Fitting a nanobody to a glyoxalase family protein

A binder that lies against beta strands has two chemical tasks: it must cover their side chains closely, and it must offer partners to the polar groups it hides from water. On this target, a glyoxalase family protein from Mycobacteriales, the strands mix histidines with hydrophobic residues, while nearby loops and helices add charges of both signs. Every structure and binding effect described here is predicted by computation, not measured.

The target sequence: MGPFAVPDVDFGLGKLHHVGIVVPDSEAAVQHFEDLYGLPIRLLPESHYHCRIDGIAHSTVQRLGLSIDGPPHVELLREIPETSVWQPHSGVHHLGFVVDDLAAASAALARRGAPLWMGGLGDGRCPVGTAYHRDALGLTIELLDAETAARLASRLDDVR

The starting nanobody: EVQLVESGGGVVQPGGSLRLSCAASGFTISQYIMYWYRQAAGIERELIASIFREGETFYVDSVKGRFTISRDNSENTMYLQMNSLRAEDTGLYYCAKDDREPIDSGNYPLDEIYWGQGTLVTVSS

Predicted structure:
Amino acid sequence: MGPFAVPDVDFGLGKLHHVGIVVPDSEAAVQHFEDLYGLPIRLLPESHYHCRIDGIAHSTVQRLGLSIDGPPHVELLREIPETSVWQPHSGVHHLGFVVDDLAAASAALARRGAPLWMGGLGDGRCPVGTAYHRDALGLTIELLDAETAARLASRLDDVR
Amino acid sequence: EVQLVESGGGVVQPGGSLRLSCAASGFTISQYIMYWYRQAAGIERELIASIFREGETFYVDSVKGRFTISRDNSENTMYLQMNSLRAEDTGLYYCAKDDREPIDSGNYPLDEIYWGQGTLVTVSS
Repeated sequence: MGPFAVPDVDFGLGKLHHVGIVVPDSEAAVQHFEDLYGLPIRLLPESHYHCRIDGIAHSTVQRLGLSIDGPPHVELLREIPETSVWQPHSGVHHLGFVVDDLAAASAALARRGAPLWMGGLGDGRCPVGTAYHRDALGLTIELLDAETAARLASRLDDVR
Repeated sequence: EVQLVESGGGVVQPGGSLRLSCAASGFTISQYIMYWYRQAAGIERELIASIFREGETFYVDSVKGRFTISRDNSENTMYLQMNSLRAEDTGLYYCAKDDREPIDSGNYPLDEIYWGQGTLVTVSS
């Protein structure tokens, strides 16, 4: 689209939900945040994550960590070397935002020049749960649907 | 009660073939994404293949072209056909599924993994 394109009137990011950091060793990273910053992070069990990366379906095993305090949360993700998405990083991997309509927000970002990089796999081709978009500045923005955000909050409330 | 029972493991020479089975009970296999993993001695379990609800498949590079995942929905059973076996394929093989209901929305890595008991594959020369 040219410089005079009309922006989508229904799109806008809201409050920051999390800052995502990819780490090679989840337990070591949790300990690092506790020891150095006094920041408790709850490490979740290994879990499947099935996604499309550049349109191609992948099955991965991820292990999330999420700061007890938030939003905004610190979110730890384990590196997954065989993918282009969860590679070791120095610093922030992505910024996450909750959206009301994931498919619509993802389509709007793509039209505005921030293409879909990784999207959660459902029965169709539209991303489900989450979507990573990359822009011309090299930023990665994660869109997160409200149901997924609620599930994350629920996992932090489980003190058993 | 959800159960996953692997079978078909055994001893095979390099270049040989085996077919593993994963008999599922307590749920309908076609409503879930199903997975095969393997674990060599002293190493973490690694995901090697999956079959999605609509039949699309995924393989890690180390088995792509040699292994084929499939399922028989009438028998509620998943299979792994392993061809051109190599010594590094030796290990315990597990089938797995996520513990949540069939996926409609909210796909995110939050669910625990249900594992079978494993079946041993030994590739020896």

Numbering is sequential along each chain and follows no antibody scheme. All changes are in the binder, and each candidate is built from and compared with the incumbent, the best design so far.

The first candidate is Ser105Gly + Tyr108Leu, in the CDR3 loop. Ser105 hydrogen-bonds to target Glu147, while Tyr108 bonds to target Glu75 and Glu142 and nestles among Leu64, Thr130, Leu144, Thr148 and Leu152. The result is a predicted gain, and both changes are kept. The nanobody shifts: Gly105 only grazes the target, binder Leu108 and Leu110 form backbone-to-backbone hydrogen bonds with target His48 and Glu46 respectively, and binder Asp104 gains a salt bridge to target Arg151. This arrangement may outweigh the lost contacts, though neither change can be credited alone.

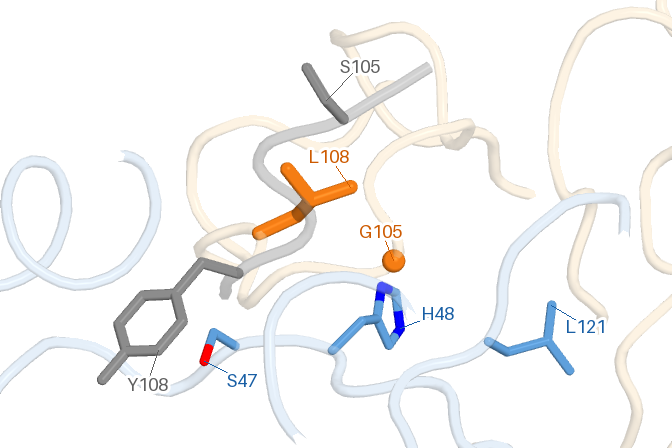
Tyr108Leu + Ser105Gly near target Ser47, His48 and Leu121, with the old binder overlaid on the new pose, old side chains gray, new ones orange and target residues blue. Here and below, any dashes link polar atoms that lie close in one sampled model; only those that persist from model to model count as bonds in the text.

Next comes Ser50Tyr + Gly106Ile + Ile113Tyr. Ser50 in CDR2 hydrogen-bonds to target Ser59; in CDR3, Gly106 brushes target His48 and Arg151, and Ile113 rests on that histidine. The modelled interaction gets much weaker. No reliable pose emerges, so crowding by three larger side chains is only a guess.

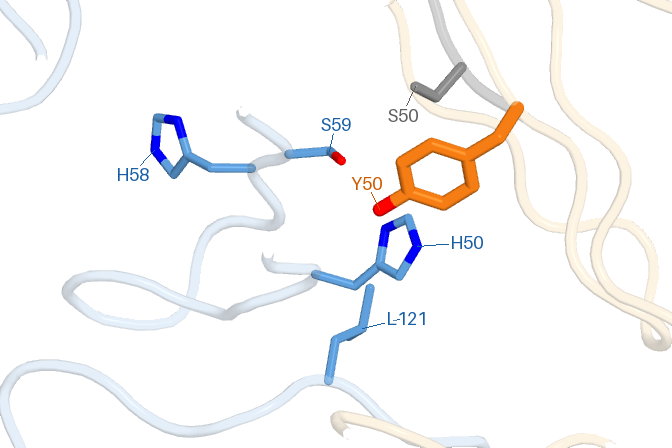
Ser50Tyr with target His50, His58, Ser59 and Leu121.

Phe52Leu + Asn107Pro alters a CDR2 ring lying against target His50, Ala57 and Leu121, and a CDR3 amide touching target Ser47 and Tyr49. The pair is expected to hurt badly, and the binder's placement becomes uncertain. Leucine may cover too little surface, or proline may distort the loop.

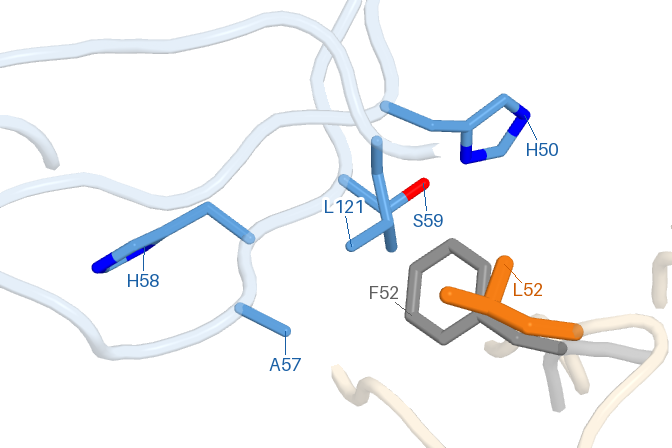
Phe52Leu among target His50, Ala57, His58, Ser59 and Leu121.

Phe52Asn + Asp98Ser + Asn107Asp revisits those two contacts and adds CDR3's Asp98, which hydrogen-bonds to target His48. A large predicted loss follows. There is no dependable structure to inspect, but removing the ring and relocating a negative charge could each contribute.

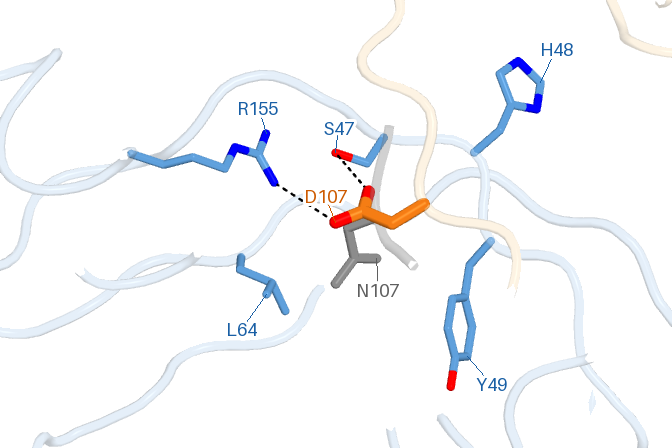
Asn107Asp beside target Ser47, His48, Tyr49, Leu64 and Arg155.

Asn107Phe changes only the residue against target Ser47 and Tyr49. It is predicted to stabilize the complex and joins the incumbent. The ring keeps both contacts and also reaches target Gln62 and Leu64, which suggests that a larger, nonpolar side chain fills space that asparagine leaves open.

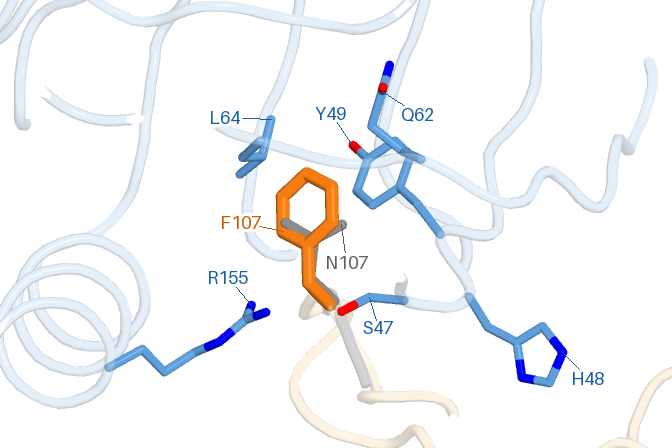
Asn107Phe with target Ser47, Tyr49, Gln62 and Leu64.

Arg53Tyr + Asp98Ile replaces a CDR2 arginine that forms a salt bridge with target Asp123, and the aspartate bonded to target His48. The predicted loss is large. Tyr53 lies against target Gly122 and Asp123, and Ile98 against target His48, which also loses its hydrogen bond from binder Tyr35. Simple packing is probably a poor substitute for these polar partners.

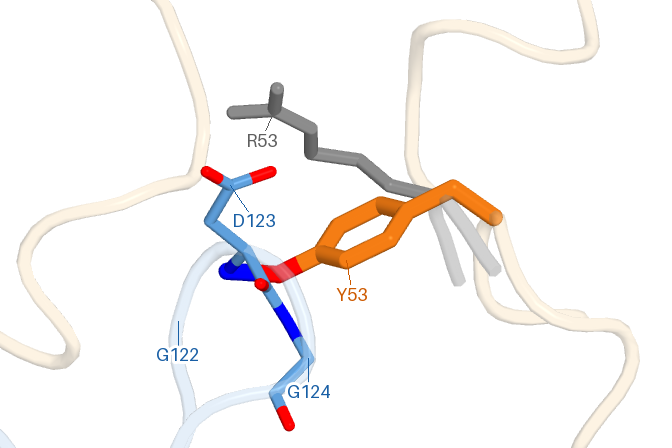
Arg53Tyr beside target Gly122, Asp123 and Gly124.

Leu110Tyr concerns a CDR3 residue that pairs with the backbone of target Glu46 and contacts Glu46, Ser47, His48 and Val61. The modelled interaction becomes far weaker. Tyrosine loses both the backbone bond and the Val61 contact, so its long ring probably cannot sit where the branched leucine does.

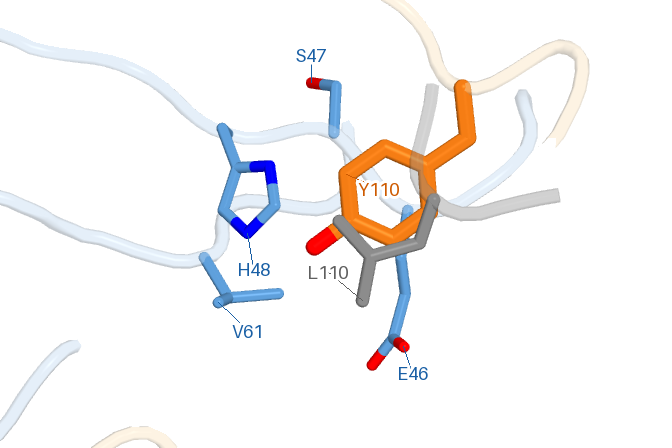
Leu110Tyr with target Glu46, Ser47, His48 and Val61.

In Phe58Pro + Leu108Tyr, the old CDR2 phenylalanine covers target His58 and Ser59, and the leucine pairs with the backbone of target His48. Together the changes are predicted to destabilize the complex greatly. Those contacts persist, and Tyr108 adds packing against target His48 and His50. Elsewhere binder Leu47 reaches target Thr60 and binder Gly106 bonds to the backbone of target His50, but binder Phe107 leaves target Gln62. The contacts do not readily explain the loss.

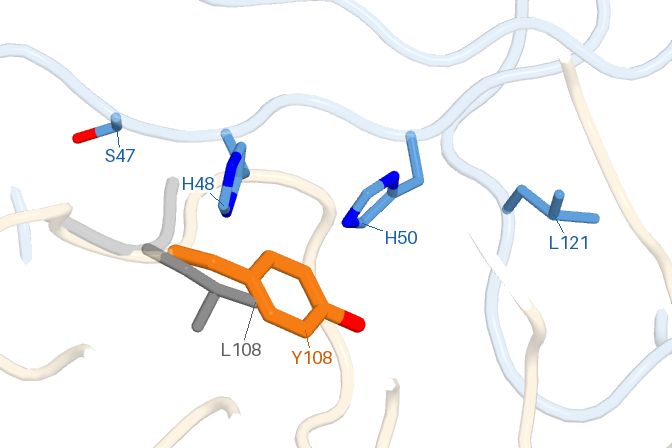
Leu108Tyr near target Ser47, His48, His50 and Leu121.

Leu108Tyr is then tried alone, at the same backbone pairing with target His48. Predicted binding is essentially unchanged, and the incumbent stays. The pairing survives, the ring touches target His50, and binder Gly105 gains a backbone bond to target Leu121. This implicates Phe58Pro in the previous loss, perhaps because proline removes an aromatic face and constrains the backbone.

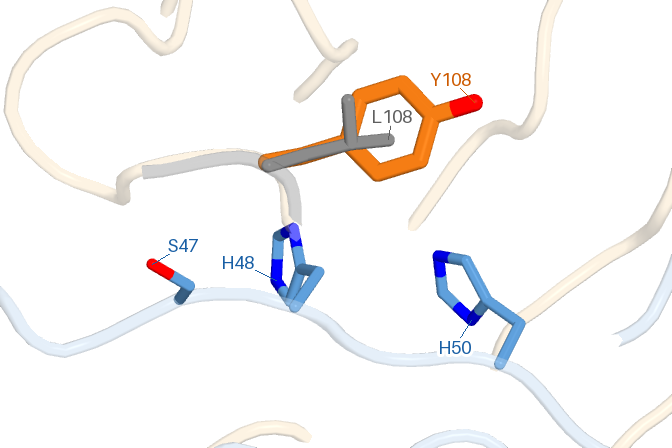
Leu108Tyr with target Ser47, His48 and His50.

Phe58Tyr adds a hydroxyl to the ring over target His58 and Ser59. The modelled interaction holds steady, so phenylalanine remains. Tyrosine touches the same residues, suggesting that the ring does the work.

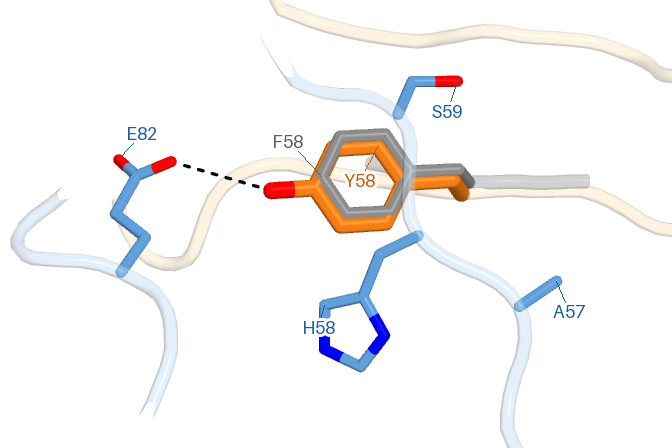
Phe58Tyr beside target Ala57, His58, Ser59 and Glu82.

Phe52Ala + Arg53Pro + Leu108Tyr involves the ring on target His50, Ala57 and Leu121, the salt bridge to target Asp123, and the backbone pairing with target His48. It is expected to hurt severely and yields no trustworthy pose. Since Leu108Tyr alone is neutral, one or both CDR2 changes are the likely cause.

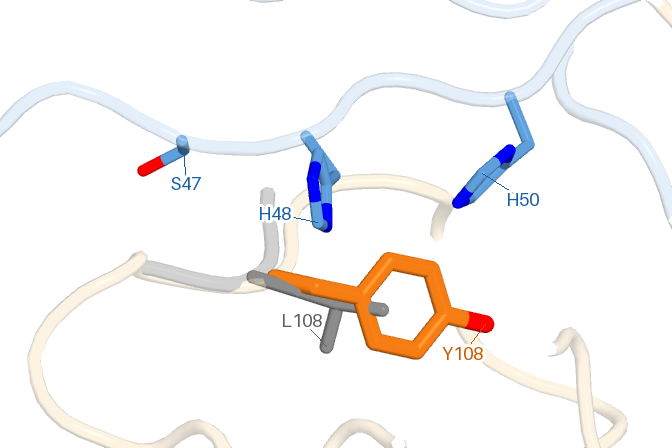
Leu108Tyr alongside target Ser47, His48 and His50.

Another combination is Gln31Arg + Leu108Tyr + Ile113Ala. Gln31 in CDR1 has no consistent target contact, while Leu108 bonds to target His48 and Ile113 leans on it. The modelled interaction gets stronger, and all three changes carry forward. Tyr108 keeps the backbone bond, but neither Arg31 nor Ala113 steadily touches the target. The contacts leave this gain unexplained.

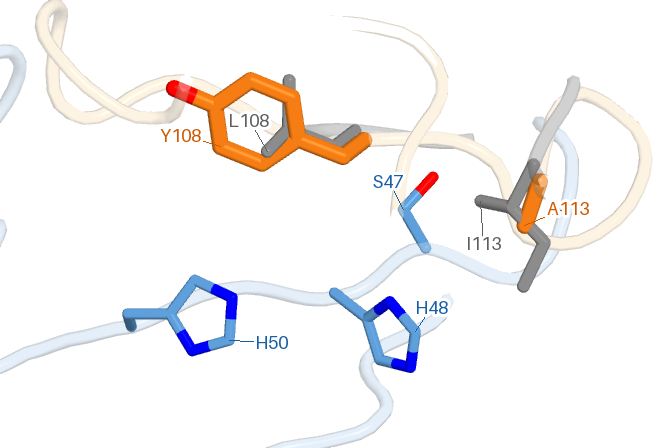
Leu108Tyr + Ile113Ala near target Ser47, His48 and His50.

Tyr35Ser + Gly105Tyr + Asp111Glu follows. Tyr35 in CDR1 packs against and hydrogen-bonds to target His48 and His50. Gly105 skims target Tyr49, Leu121, Val128 and Gly129, and Asp111 just reaches target Pro45. The outcome is a large predicted loss. Tyr105 gains packing against target Leu121, Gly122 and Val128 and a bond to Asp123, and Glu111 stays peripheral, but Ser35 hardly reaches target His50. Taking the ring off the histidines may cost more than the new contacts repay.

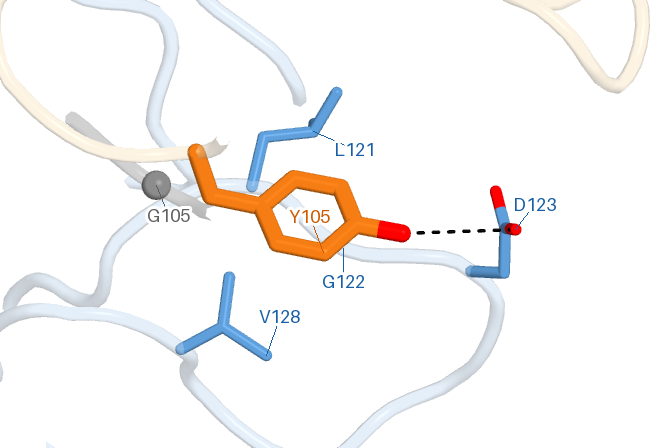
Gly105Tyr with target Leu121, Gly122, Asp123 and Val128.

In Ile33His + Asp98Leu + Asp104Glu, the old CDR1 isoleucine touches target His50, Asp98 bonds to target His48, and Asp104 pairs with target Arg151 near the like-charged Glu147. The set is predicted to destabilize the complex considerably. His33 and Leu98 still pack against their histidines, but target His48 loses hydrogen bonds from binder positions 35 and 98. Glu104 gives up the salt bridge and only grazes target Val128. These polar losses are plausible causes, though none is isolated.

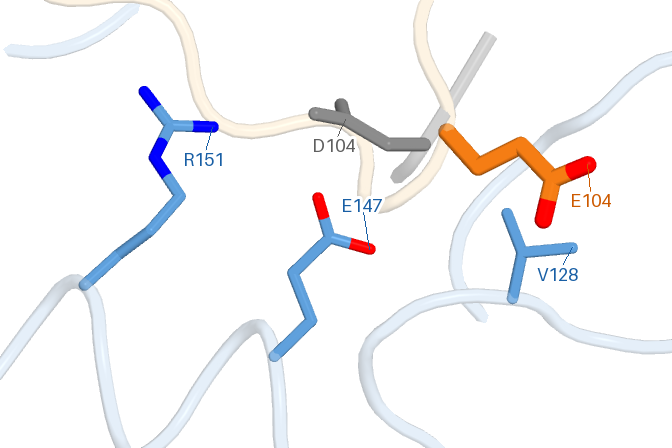
Asp104Glu beside target Val128, Glu147 and Arg151.

Ile103Asn + Phe107Met changes a CDR3 residue in glancing contact with target Val128, and the ring on target Ser47, Tyr49, Gln62 and Leu64. The predicted effect is negligible, and neither is adopted. Both new residues keep those contacts, so nonpolar reach seems more important than aromaticity at position 107.

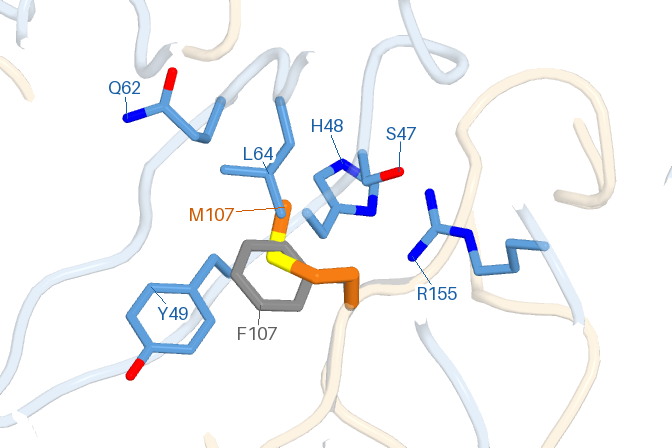
Phe107Met with target Ser47, Tyr49, Gln62 and Leu64.

Tyr35Met replaces the tyrosine that covers and bonds to target His48 and His50. It is expected neither to help nor to hurt, and the incumbent stands. Methionine loses the hydrogen bonds but packs against both histidines, while binder Asp98 gains a bond to target His50. Bulk may suffice here when a neighbor supplies the polar partner.

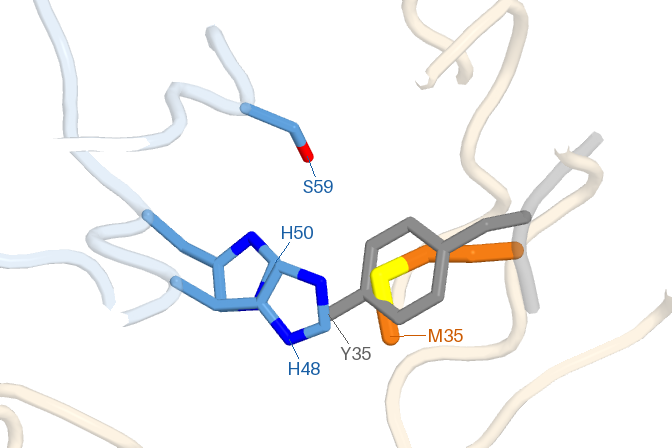
Tyr35Met near target His48, His50 and Ser59.

The best design overall carries Gln31Arg + Ser105Gly + Asn107Phe + Ile113Ala, with position 108 back at tyrosine. It shows a large predicted gain over the start, with a confidently modelled interface.

Its sequence: EVQLVESGGGVVQPGGSLRLSCAASGFTISRYIMYWYRQAAGIERELIASIFREGETFYVDSVKGRFTISRDNSENTMYLQMNSLRAEDTGLYYCAKDDREPIDGGFYPLDEAYWGQGTLVTVSS

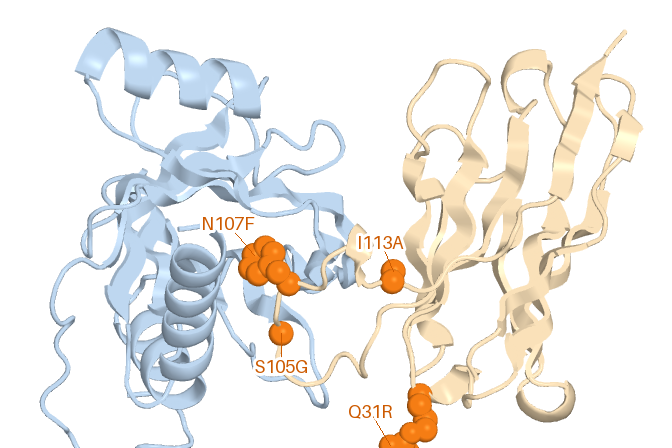
The final complex, with the target pale blue, the binder pale orange and side chains that differ from the start as orange spheres.

The predictions favor a binder whose CDR3 pairs with the backbone of target Glu46 and His48. Binder position 108 can do this as leucine or tyrosine, whereas 110 prefers leucine. Position 107 is best served by a large nonpolar side chain, phenylalanine or methionine, that reaches target Gln62 and Leu64. Position 35 accepts tyrosine or methionine against target His48 and His50, and position 58 suits an aromatic ring over target His58 and Ser59.

Less certainly, because the evidence comes from combined changes, the predictions favor small residues at binder positions 50, 105 and 106, phenylalanine at 52, and binder Arg53, Asp98 and Asp104 as partners for target Asp123, His48 and Arg151 respectively. They argue against tyrosine at 110, proline at contact positions, shrinking the side chains that cover the target's histidines, and trading matched polar groups for packing alone.